Interviewer: The target is RNA pyrophosphohydrolase: MASGSADHEDLRYRQCAGVMLANREGLVFAAQRIDSKNLGAWQMPQGGIDPGETQQEAAMRELEEETGVSADLADVIARMPYPVRYDLPEELQGKLWGGRYRGQEQHWFLARFTGTDADIDIAAHNPPEFSEWKWVEPDELPRLIVPFKREVYRAVVKEFRSLI
The starting design is a 65-residue minibinder: MKYTPEQLKRMVKIIQELIEEFGKDENDDGLPDFILVVLAAIEKGDPKIILKALENFLDRKRARR

Predicted complex (target, then binder):
Amino acid sequence: MASGSADHEDLRYRQCAGVMLANREGLVFAAQRIDSKNLGAWQMPQGGIDPGETQQEAAMRELEEETGVSADLADVIARMPYPVRYDLPEELQGKLWGGRYRGQEQHWFLARFTGTDADIDIAAHNPPEFSEWKWVEPDELPRLIVPFKREVYRAVVKEFRSLI
Amino acid sequence: MKYTPEQLKRMVKIIQELIEEFGKDENDDGLPDFILVVLAAIEKGDPKIILKALENFLDRKRARR
């Protein structure tokens, strides 16, 4: 940016949607990004909301793009009643996604997976986002995600735990 | 913690190059998520593993440009 002195009122939250995908055993999908496989962090599918999409449409598109799971196999049964936010570290604010954002505002959905493990293909899109996936207990997710997003994941698990 | 000055300088340089060259993509979740993972791993991680991950990420991003 030509001006590096924009104050906080000029920085906004990037709009993002994500899916907690729960199987019939009450476990949830987690995956490791291909670029982070030696660094240990695991996450649920998520991504930015495209122009013209609803939040739910974005969540389901990101699910399919990242995991190969067809929308026909993922029944949305709940959504967070409020968005959750995380801030980027101060040194990164305004420098990512075109320089206008302090962090992300995330809209989370709970979906029931009605397929089998064979219907999951994290290599369906080239290049793949994830290198590995697994089913985990929902209460493990906050420990597995990068610390900057831990409070977001705690809120999502708290809201959805009783519905899994 | 067990970083040499050269390792720290190289890590900072790679992060700066990634942000400068690829940080303007409004649709890319991969770069921001990767940087957050690296930052979280810095204090307890192996410097050689972290630096290699940074180098590999930069190379992959440039190869797809």
How does it sit?

Designer: The binder's second helix lies across the target, with Leu36 against target Tyr86, Pro89 and Phe148, and Asp29 and Asp33 meeting positive charges. The preceding loop runs along target Trp97 and Gly98, and the third helix reaches target Asp35. All structures and changes in binding here are computed, not measured.

Interviewer: The first trial is Asp28Tyr/Asp29Trp/Pro32Leu. Asp28's backbone hydrogen-bonds to target Trp97, Asp29 salt-bridges to target Arg14, and Pro32 rests on target Leu96 and Trp97. Does this compromise predicted binding?

Designer: Yes, severely. Trp29 touches target Arg14, Leu88, Tyr101 and Gln104, while Tyr28 and Leu32 meet Trp97. The salt bridge is gone, as are the backbone bonds from binder positions 23 and 28. Bulk probably displaces the loop, though no single swap can be blamed.

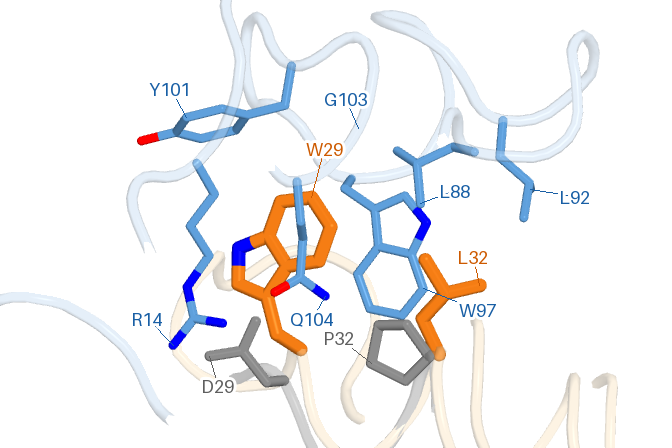
Asp29Trp and Pro32Leu near target Arg14, Leu88 and Trp97, with the old binder laid onto the new pose, old side chains gray, new ones orange and target residues blue. Dashes in these pictures mark polar contacts in a single prediction; a bond that most other predictions lack is treated as absent in the text.

Interviewer: In Gly23Arg/Leu31Glu/Leu36Met, Gly23 starts out backbone-bonded to target Trp97 and Gly98, Leu31 grazes target Leu96, and Leu36 occupies the patch around target Phe148. Sort the prediction: stronger binder, weaker binder or no change?

Designer: Much weaker, with no reliable placement on the target. Losing glycine's flexibility or leucine's fit could each matter, but the trial can't separate them.

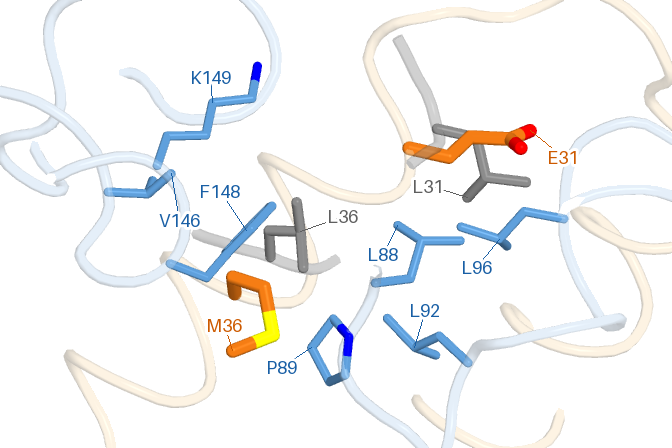
Leu36Met and Leu31Glu with target Pro89, Leu96 and Phe148.

Interviewer: Leu36Tyr changes only that leucine against target Tyr86, Pro89 and Phe148. Real talk, is it bad news for predicted binding?

Designer: Yes, it suffers badly. Tyr36 hydrogen-bonds to the backbone of target Asp87 and touches Leu88, Pro89 and Phe148, but loses Tyr86. Binder Leu39 also leaves Phe148. The patch seems to suit a compact hydrophobic side chain, and the added hydrogen bond doesn't compensate.

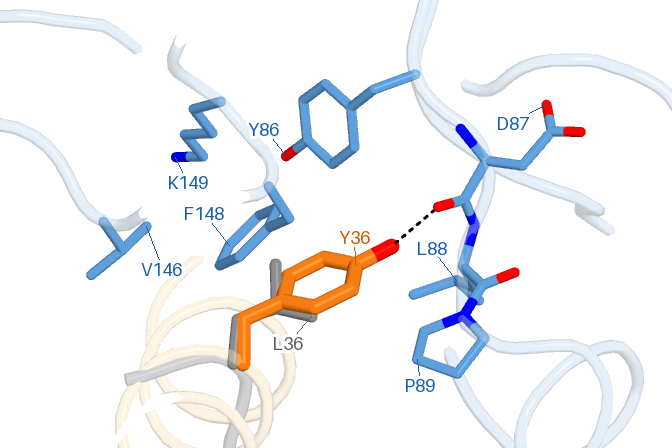
Leu36Tyr among target Tyr86, Asp87, Pro89 and Phe148.

Interviewer: Next is Asp25Glu/Asp33Phe/Arg60Gln. Asp25 skims target Trp97 and Gly98, Asp33 salt-bridges to target Arg33 and Lys149, and Arg60 to target Asp35. Is modelled binding compromised?

Designer: Yes, it drops. Phe33 lies against target Arg33, Ala41 and Gln43, Gln60 hardly reaches Asp35, and Glu25 stays peripheral. The lost charge pairs are the likely cost, in unknown shares.

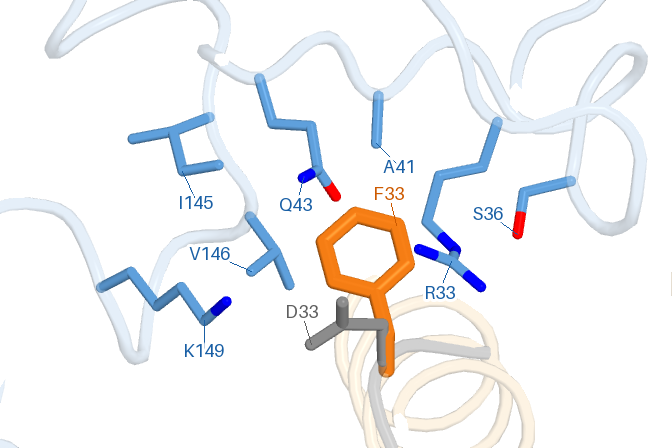
Asp33Phe near target Arg33, Ala41, Gln43 and Lys149.

Interviewer: Asn27Glu alters a loop residue just brushing target Arg14 and Asp50. Is the prediction stronger, weaker or unchanged?

Designer: Stronger, so Glu27 is carried forward in the running best. It still only brushes Arg14, so the contacts don't explain the gain. Longer-range attraction to that arginine is one possibility.

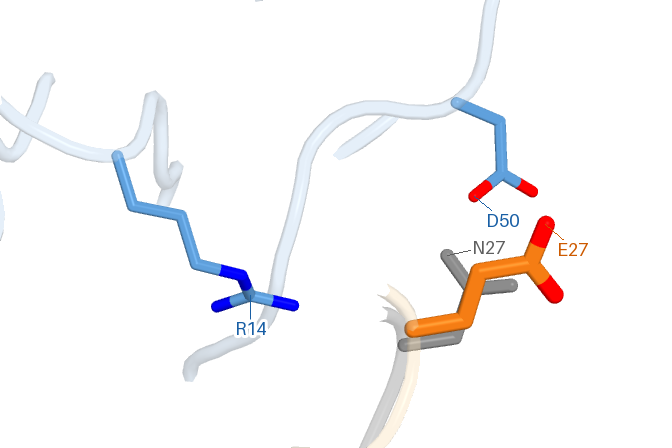
Asn27Glu with target Arg14 and Asp50.

Interviewer: Lys24 makes glancing contact with target Trp97 and Gly98. Is Lys24Gly bad news in the model?

Designer: No, it's neutral, and the running best stays. Gly24 is just as marginal, and although binder Ile19 loses target Lys95, the lysine at 24 appears to contribute little.

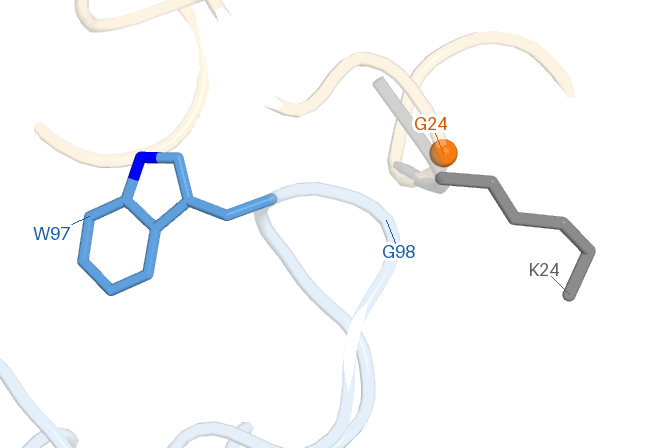
Lys24Gly beside target Trp97 and Gly98.

Interviewer: Arg60, in the third helix, pairs with target Asp35. Does Arg60Pro compromise predicted binding relative to the running best?

Designer: Yes. Pro60 has no lasting target contact, and binder Arg64 loses target Pro127. Proline can disrupt a helix, but the earlier glutamine also gave up this salt bridge in a weaker design, so the charge plausibly matters.

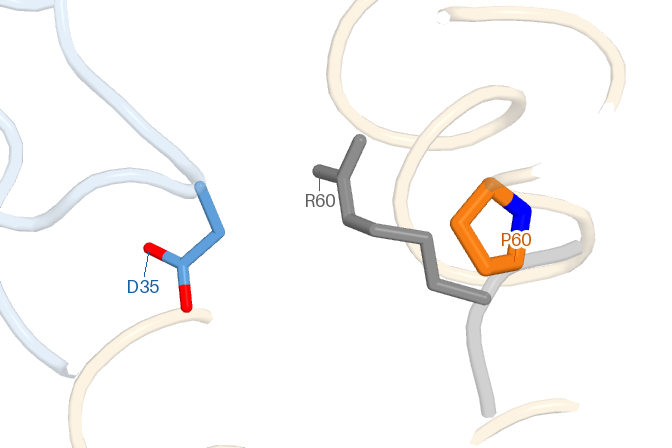
Arg60Pro opposite target Asp35.

Interviewer: Take Gly23Tyr/Leu36Lys/Val37Trp. Gly23 bonds to the target's Trp97 loop, Leu36 sits in its hydrophobic patch, and Val37 nestles among target Ser36, Leu39, Ala41 and Val146. Which bin does the prediction fall in?

Designer: Far weaker, and no dependable bound arrangement emerges. A charge in the hydrophobic patch and large rings replacing small residues are all plausible causes.

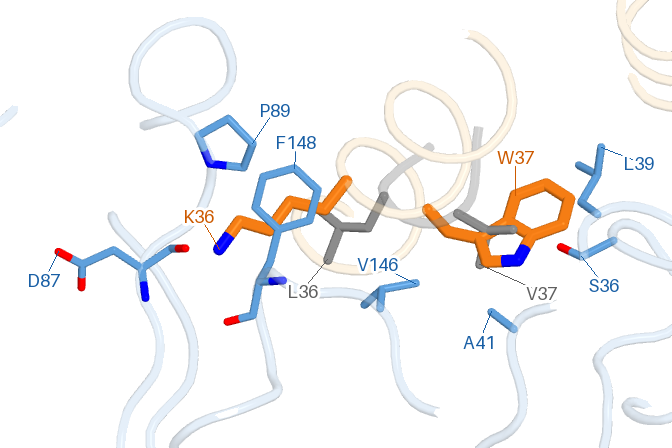
Leu36Lys and Val37Trp, laid onto the earlier design's pose, near target Leu39, Pro89, Val146 and Phe148.

Interviewer: Ile49 sits at the fringe of target Asn38 and Leu39. Honestly, is Ile49His bad news for expected binding?

Designer: No, it's neutral and isn't kept. His49 settles against Asn38, but this edge contact apparently adds little.

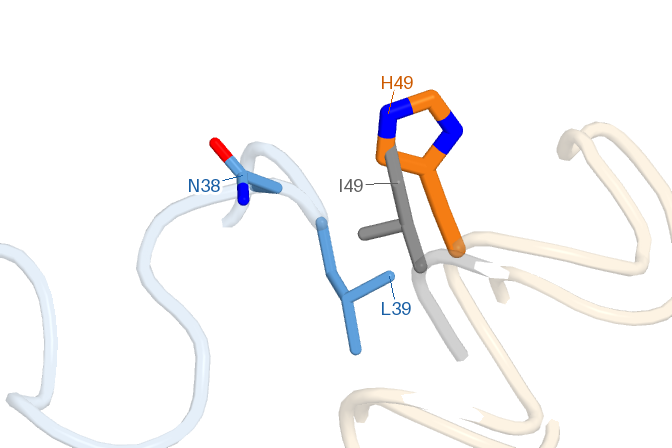
Ile49His near target Asn38 and Leu39.

Interviewer: Ile19, in the first helix, leans on target Lys95. Does Ile19Leu compromise computed binding?

Designer: No, it matches the running best, which stays. Leu19 touches target Leu92 and Leu96 as well, and binder Glu26 gains a salt bridge to target Arg100. Either hydrophobic shape seems adequate, and extra contacts bring no clear benefit.

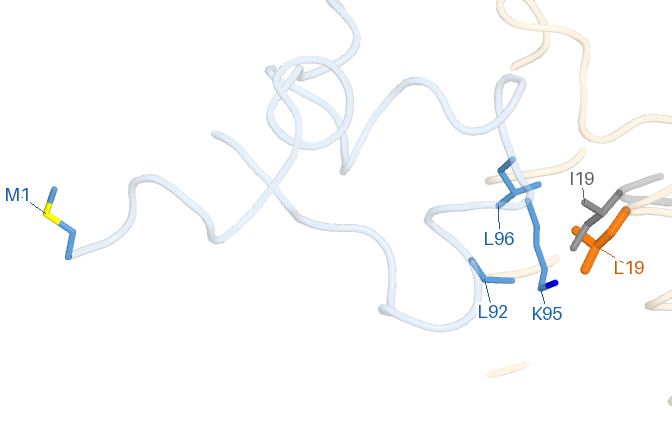
Ile19Leu with target Leu92, Lys95 and Leu96.

Interviewer: Now Gly30Glu/Gly45Val/Ala53Arg. Gly30 grazes target Arg33, Gly45 has no regular partner, and Ala53 skims target Asp35 and Leu39. Stronger, weaker or no change in the prediction?

Designer: Stronger, and all three swaps join the running best. Val45 meets target Leu39. Arg53 lies along target Lys37 and Leu39, hydrogen-bonding to the Lys37 backbone and to Asn38. Glu30 sits near the like-charged target Asp35, while binder Glu26 pairs with target Arg100. Fuller coverage around target Leu39 may help, but no swap is isolated.

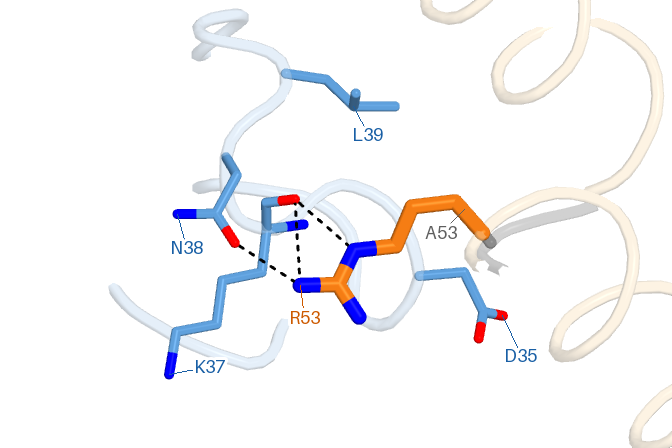
Ala53Arg beside target Lys37, Asn38 and Leu39.

Interviewer: In Ile14Leu/Pro32Val/Arg64Ala, Ile14 is off the interface, Pro32 rests on target Leu96 and Trp97, and Arg64 touches target Pro127. Bad news for predicted binding?

Designer: No, neutral, and nothing is carried forward. Val32 keeps proline's partners, while Leu14 and Ala64 have no steady ones. Binder Glu26 and Asp28 lose backbone bonds, but Asp29 gains a hydrogen bond to target Trp97. A small hydrophobic residue seems sufficient at 32, and Arg64 looks dispensable.

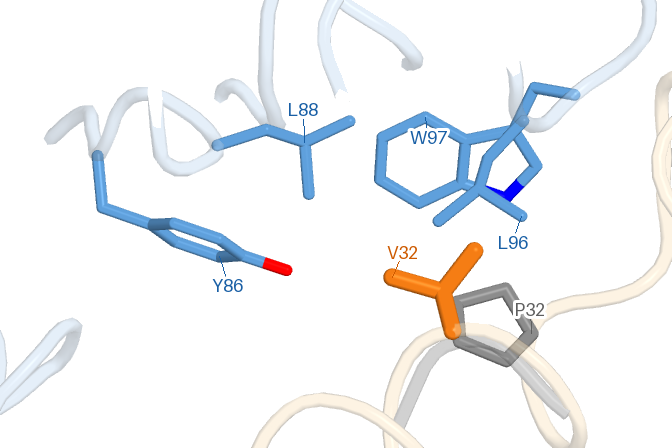
Pro32Val against target Leu96 and Trp97.

Interviewer: Glu26 bonds through its backbone to target Arg14, lies against Trp97 and salt-bridges to Arg100. Does Glu26Asp compromise modelled binding?

Designer: No, it's level, and the running best stays. Asp26 keeps Arg14 and Trp97 but loses the Arg100 bridge, which suggests that pairing is optional.

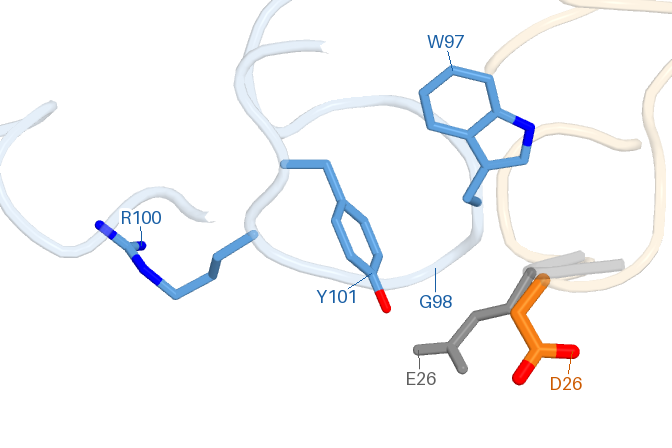
Glu26Asp near target Trp97, Arg100 and Tyr101.

Interviewer: Consider Gly23Thr/Glu27Ile/Ala40Asn. Gly23 bonds to the backbone of target Trp97 and Gly98, Glu27 sits near target Asp50, and Ala40 touches target Val146 and Pro147. How do you sort the prediction?

Designer: Much weaker. Thr23 keeps only the Gly98 bond, Ile27 makes only faint contacts, and Asn40 loses Val146. Every replacement of Gly23 so far accompanies a large predicted loss, perhaps because the loop needs glycine's backbone freedom, but other swaps always come with it.

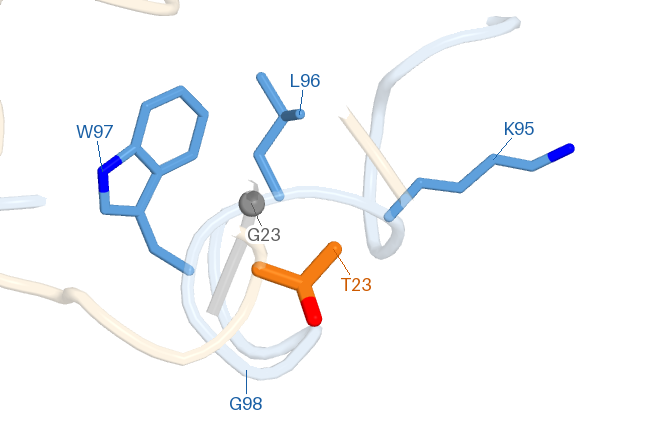
Gly23Thr alongside target Leu96, Trp97 and Gly98.

Interviewer: Glu30 is close to another negative charge, target Asp35. Real talk, is Glu30Asp bad news in the model?

Designer: No, it's neutral, so Glu30 stays. Asp30 forms a salt bridge and a backbone hydrogen bond with target Arg33. That looks like better chemistry, and the contacts don't explain why it earns nothing.

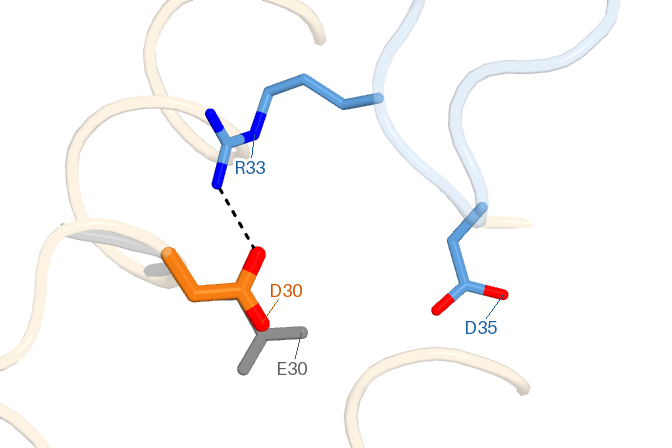
Glu30Asp with target Arg33 and Asp35.

Interviewer: Leu36 touches target Tyr86, Leu88, Pro89 and Phe148. Does Leu36Gln compromise predicted binding?

Designer: Yes, it weakens it. Gln36 retains Pro89 and Phe148 but loses Tyr86 and Leu88, and binder Asp29 slips from target Gly47 and Gly48. Glutamine is near leucine's size but polar. With the tyrosine result, this suggests the site needs both leucine's shape and its hydrophobicity.

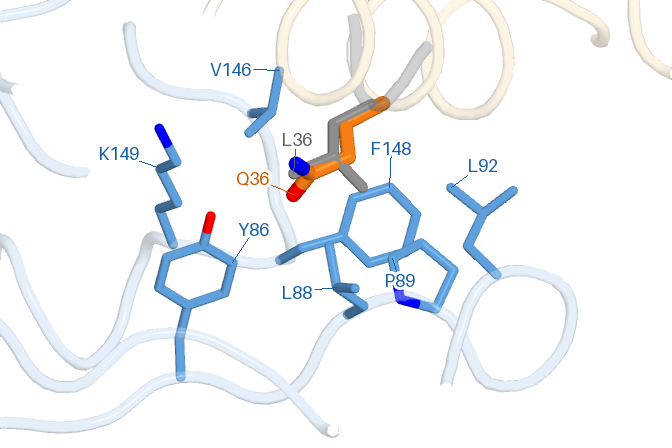
Leu36Gln among target Tyr86, Leu88, Pro89 and Phe148.

Interviewer: In Glu26Asp/Pro32Val/Arg53Ala, Glu26 contacts target Arg14, Trp97 and Arg100, Pro32 meets target Leu96 and Trp97, and Arg53 hydrogen-bonds to target Lys37 and Asn38. Predicted stronger, weaker or unchanged?

Designer: Unchanged, so the running best stays. Asp26 reaches Arg100 this time, Val32 keeps proline's partners, and Ala53 touches only target Leu39. Arg53's hydrogen bonds go without evident cost, which cautions against crediting it with the earlier gain.

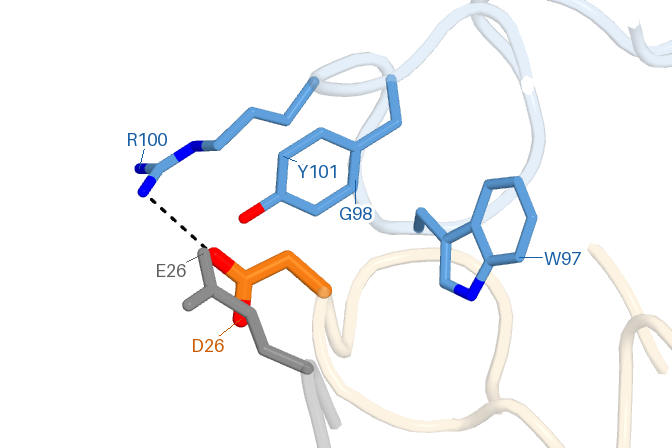
Glu26Asp beside target Trp97, Gly98 and Arg100.

Interviewer: Glu26Val changes that same glutamate by target Arg14, Trp97 and Arg100. Is it bad news for expected binding?

Designer: Yes, very, and the binder has no trustworthy placement. Aspartate is tolerated even without the Arg100 bridge, so losing that pair is unlikely to be the whole reason. The loop may need an acidic residue near these arginines, or valine's branching may distort its backbone.

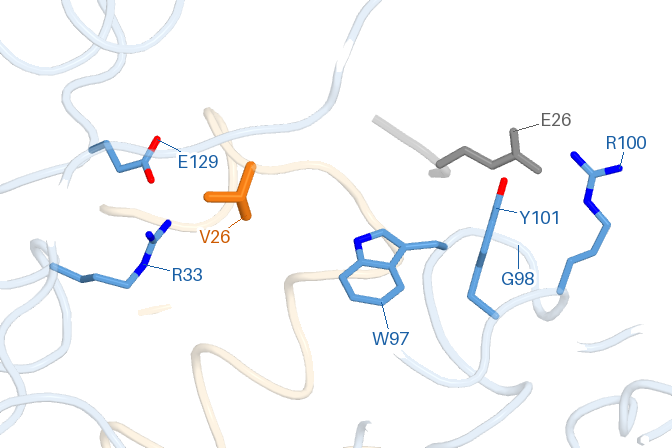
Glu26Val, laid onto the earlier design's pose, near target Trp97, Arg100 and Tyr101.

Interviewer: Binder Leu39 rests against target Phe148. Does Leu39Phe compromise computed binding?

Designer: No, it matches the running best and isn't kept. Phe39 holds Phe148 and adds target Pro89 and Leu92. This edge of the patch seems to have room for a ring without rewarding one.

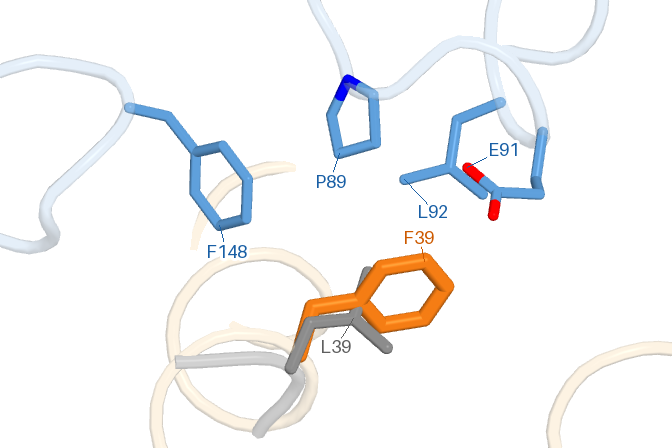
Leu39Phe with target Pro89, Leu92 and Phe148.

Interviewer: Which design comes out best overall?

Designer: The one carrying Asn27Glu/Gly30Glu/Gly45Val/Ala53Arg, which has a confidently modelled interface and is predicted to bind better than the start.
Its sequence is: MKYTPEQLKRMVKIIQELIEEFGKDEEDDELPDFILVVLAAIEKVDPKIILKRLENFLDRKRARR

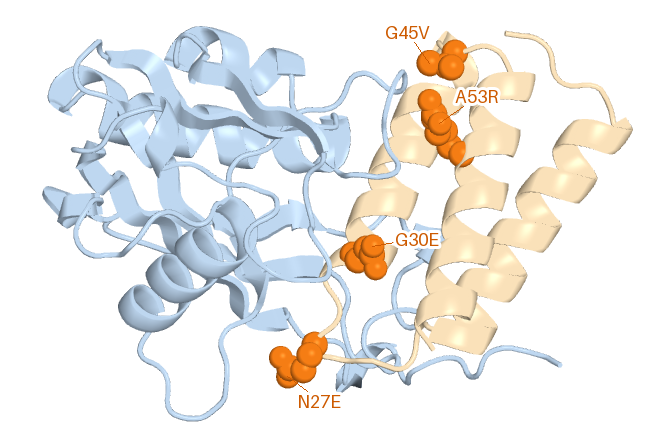
The whole final complex, with the target pale blue, the binder pale orange and side chains that differ from the start as orange spheres.

Interviewer: What does this target want from a binder?

Designer: The predictions favor leucine at binder position 36, against target Tyr86, Leu88, Pro89 and Phe148, and an acidic residue at 26, beside target Trp97. Those have the clearest single-swap support, along with glutamate over asparagine at 27. They also favor arginine at 60, facing target Asp35.

On evidence from combined swaps, they favor keeping Gly23 for its backbone bonds, Asp29 for target Arg14, Asp33 for target Arg33 and Lys149, and small hydrophobic residues at 32, 37 and 40. Glu30, Val45 and Arg53 help as a set. Binder positions 19, 24, 39 and 49 tolerate the swaps tried.

The things to avoid, by these predictions, are bulky or polar residues at 36, valine at 26, proline at 60, crowding the loop along target Trp97, and trading charge pairs for aromatic rings.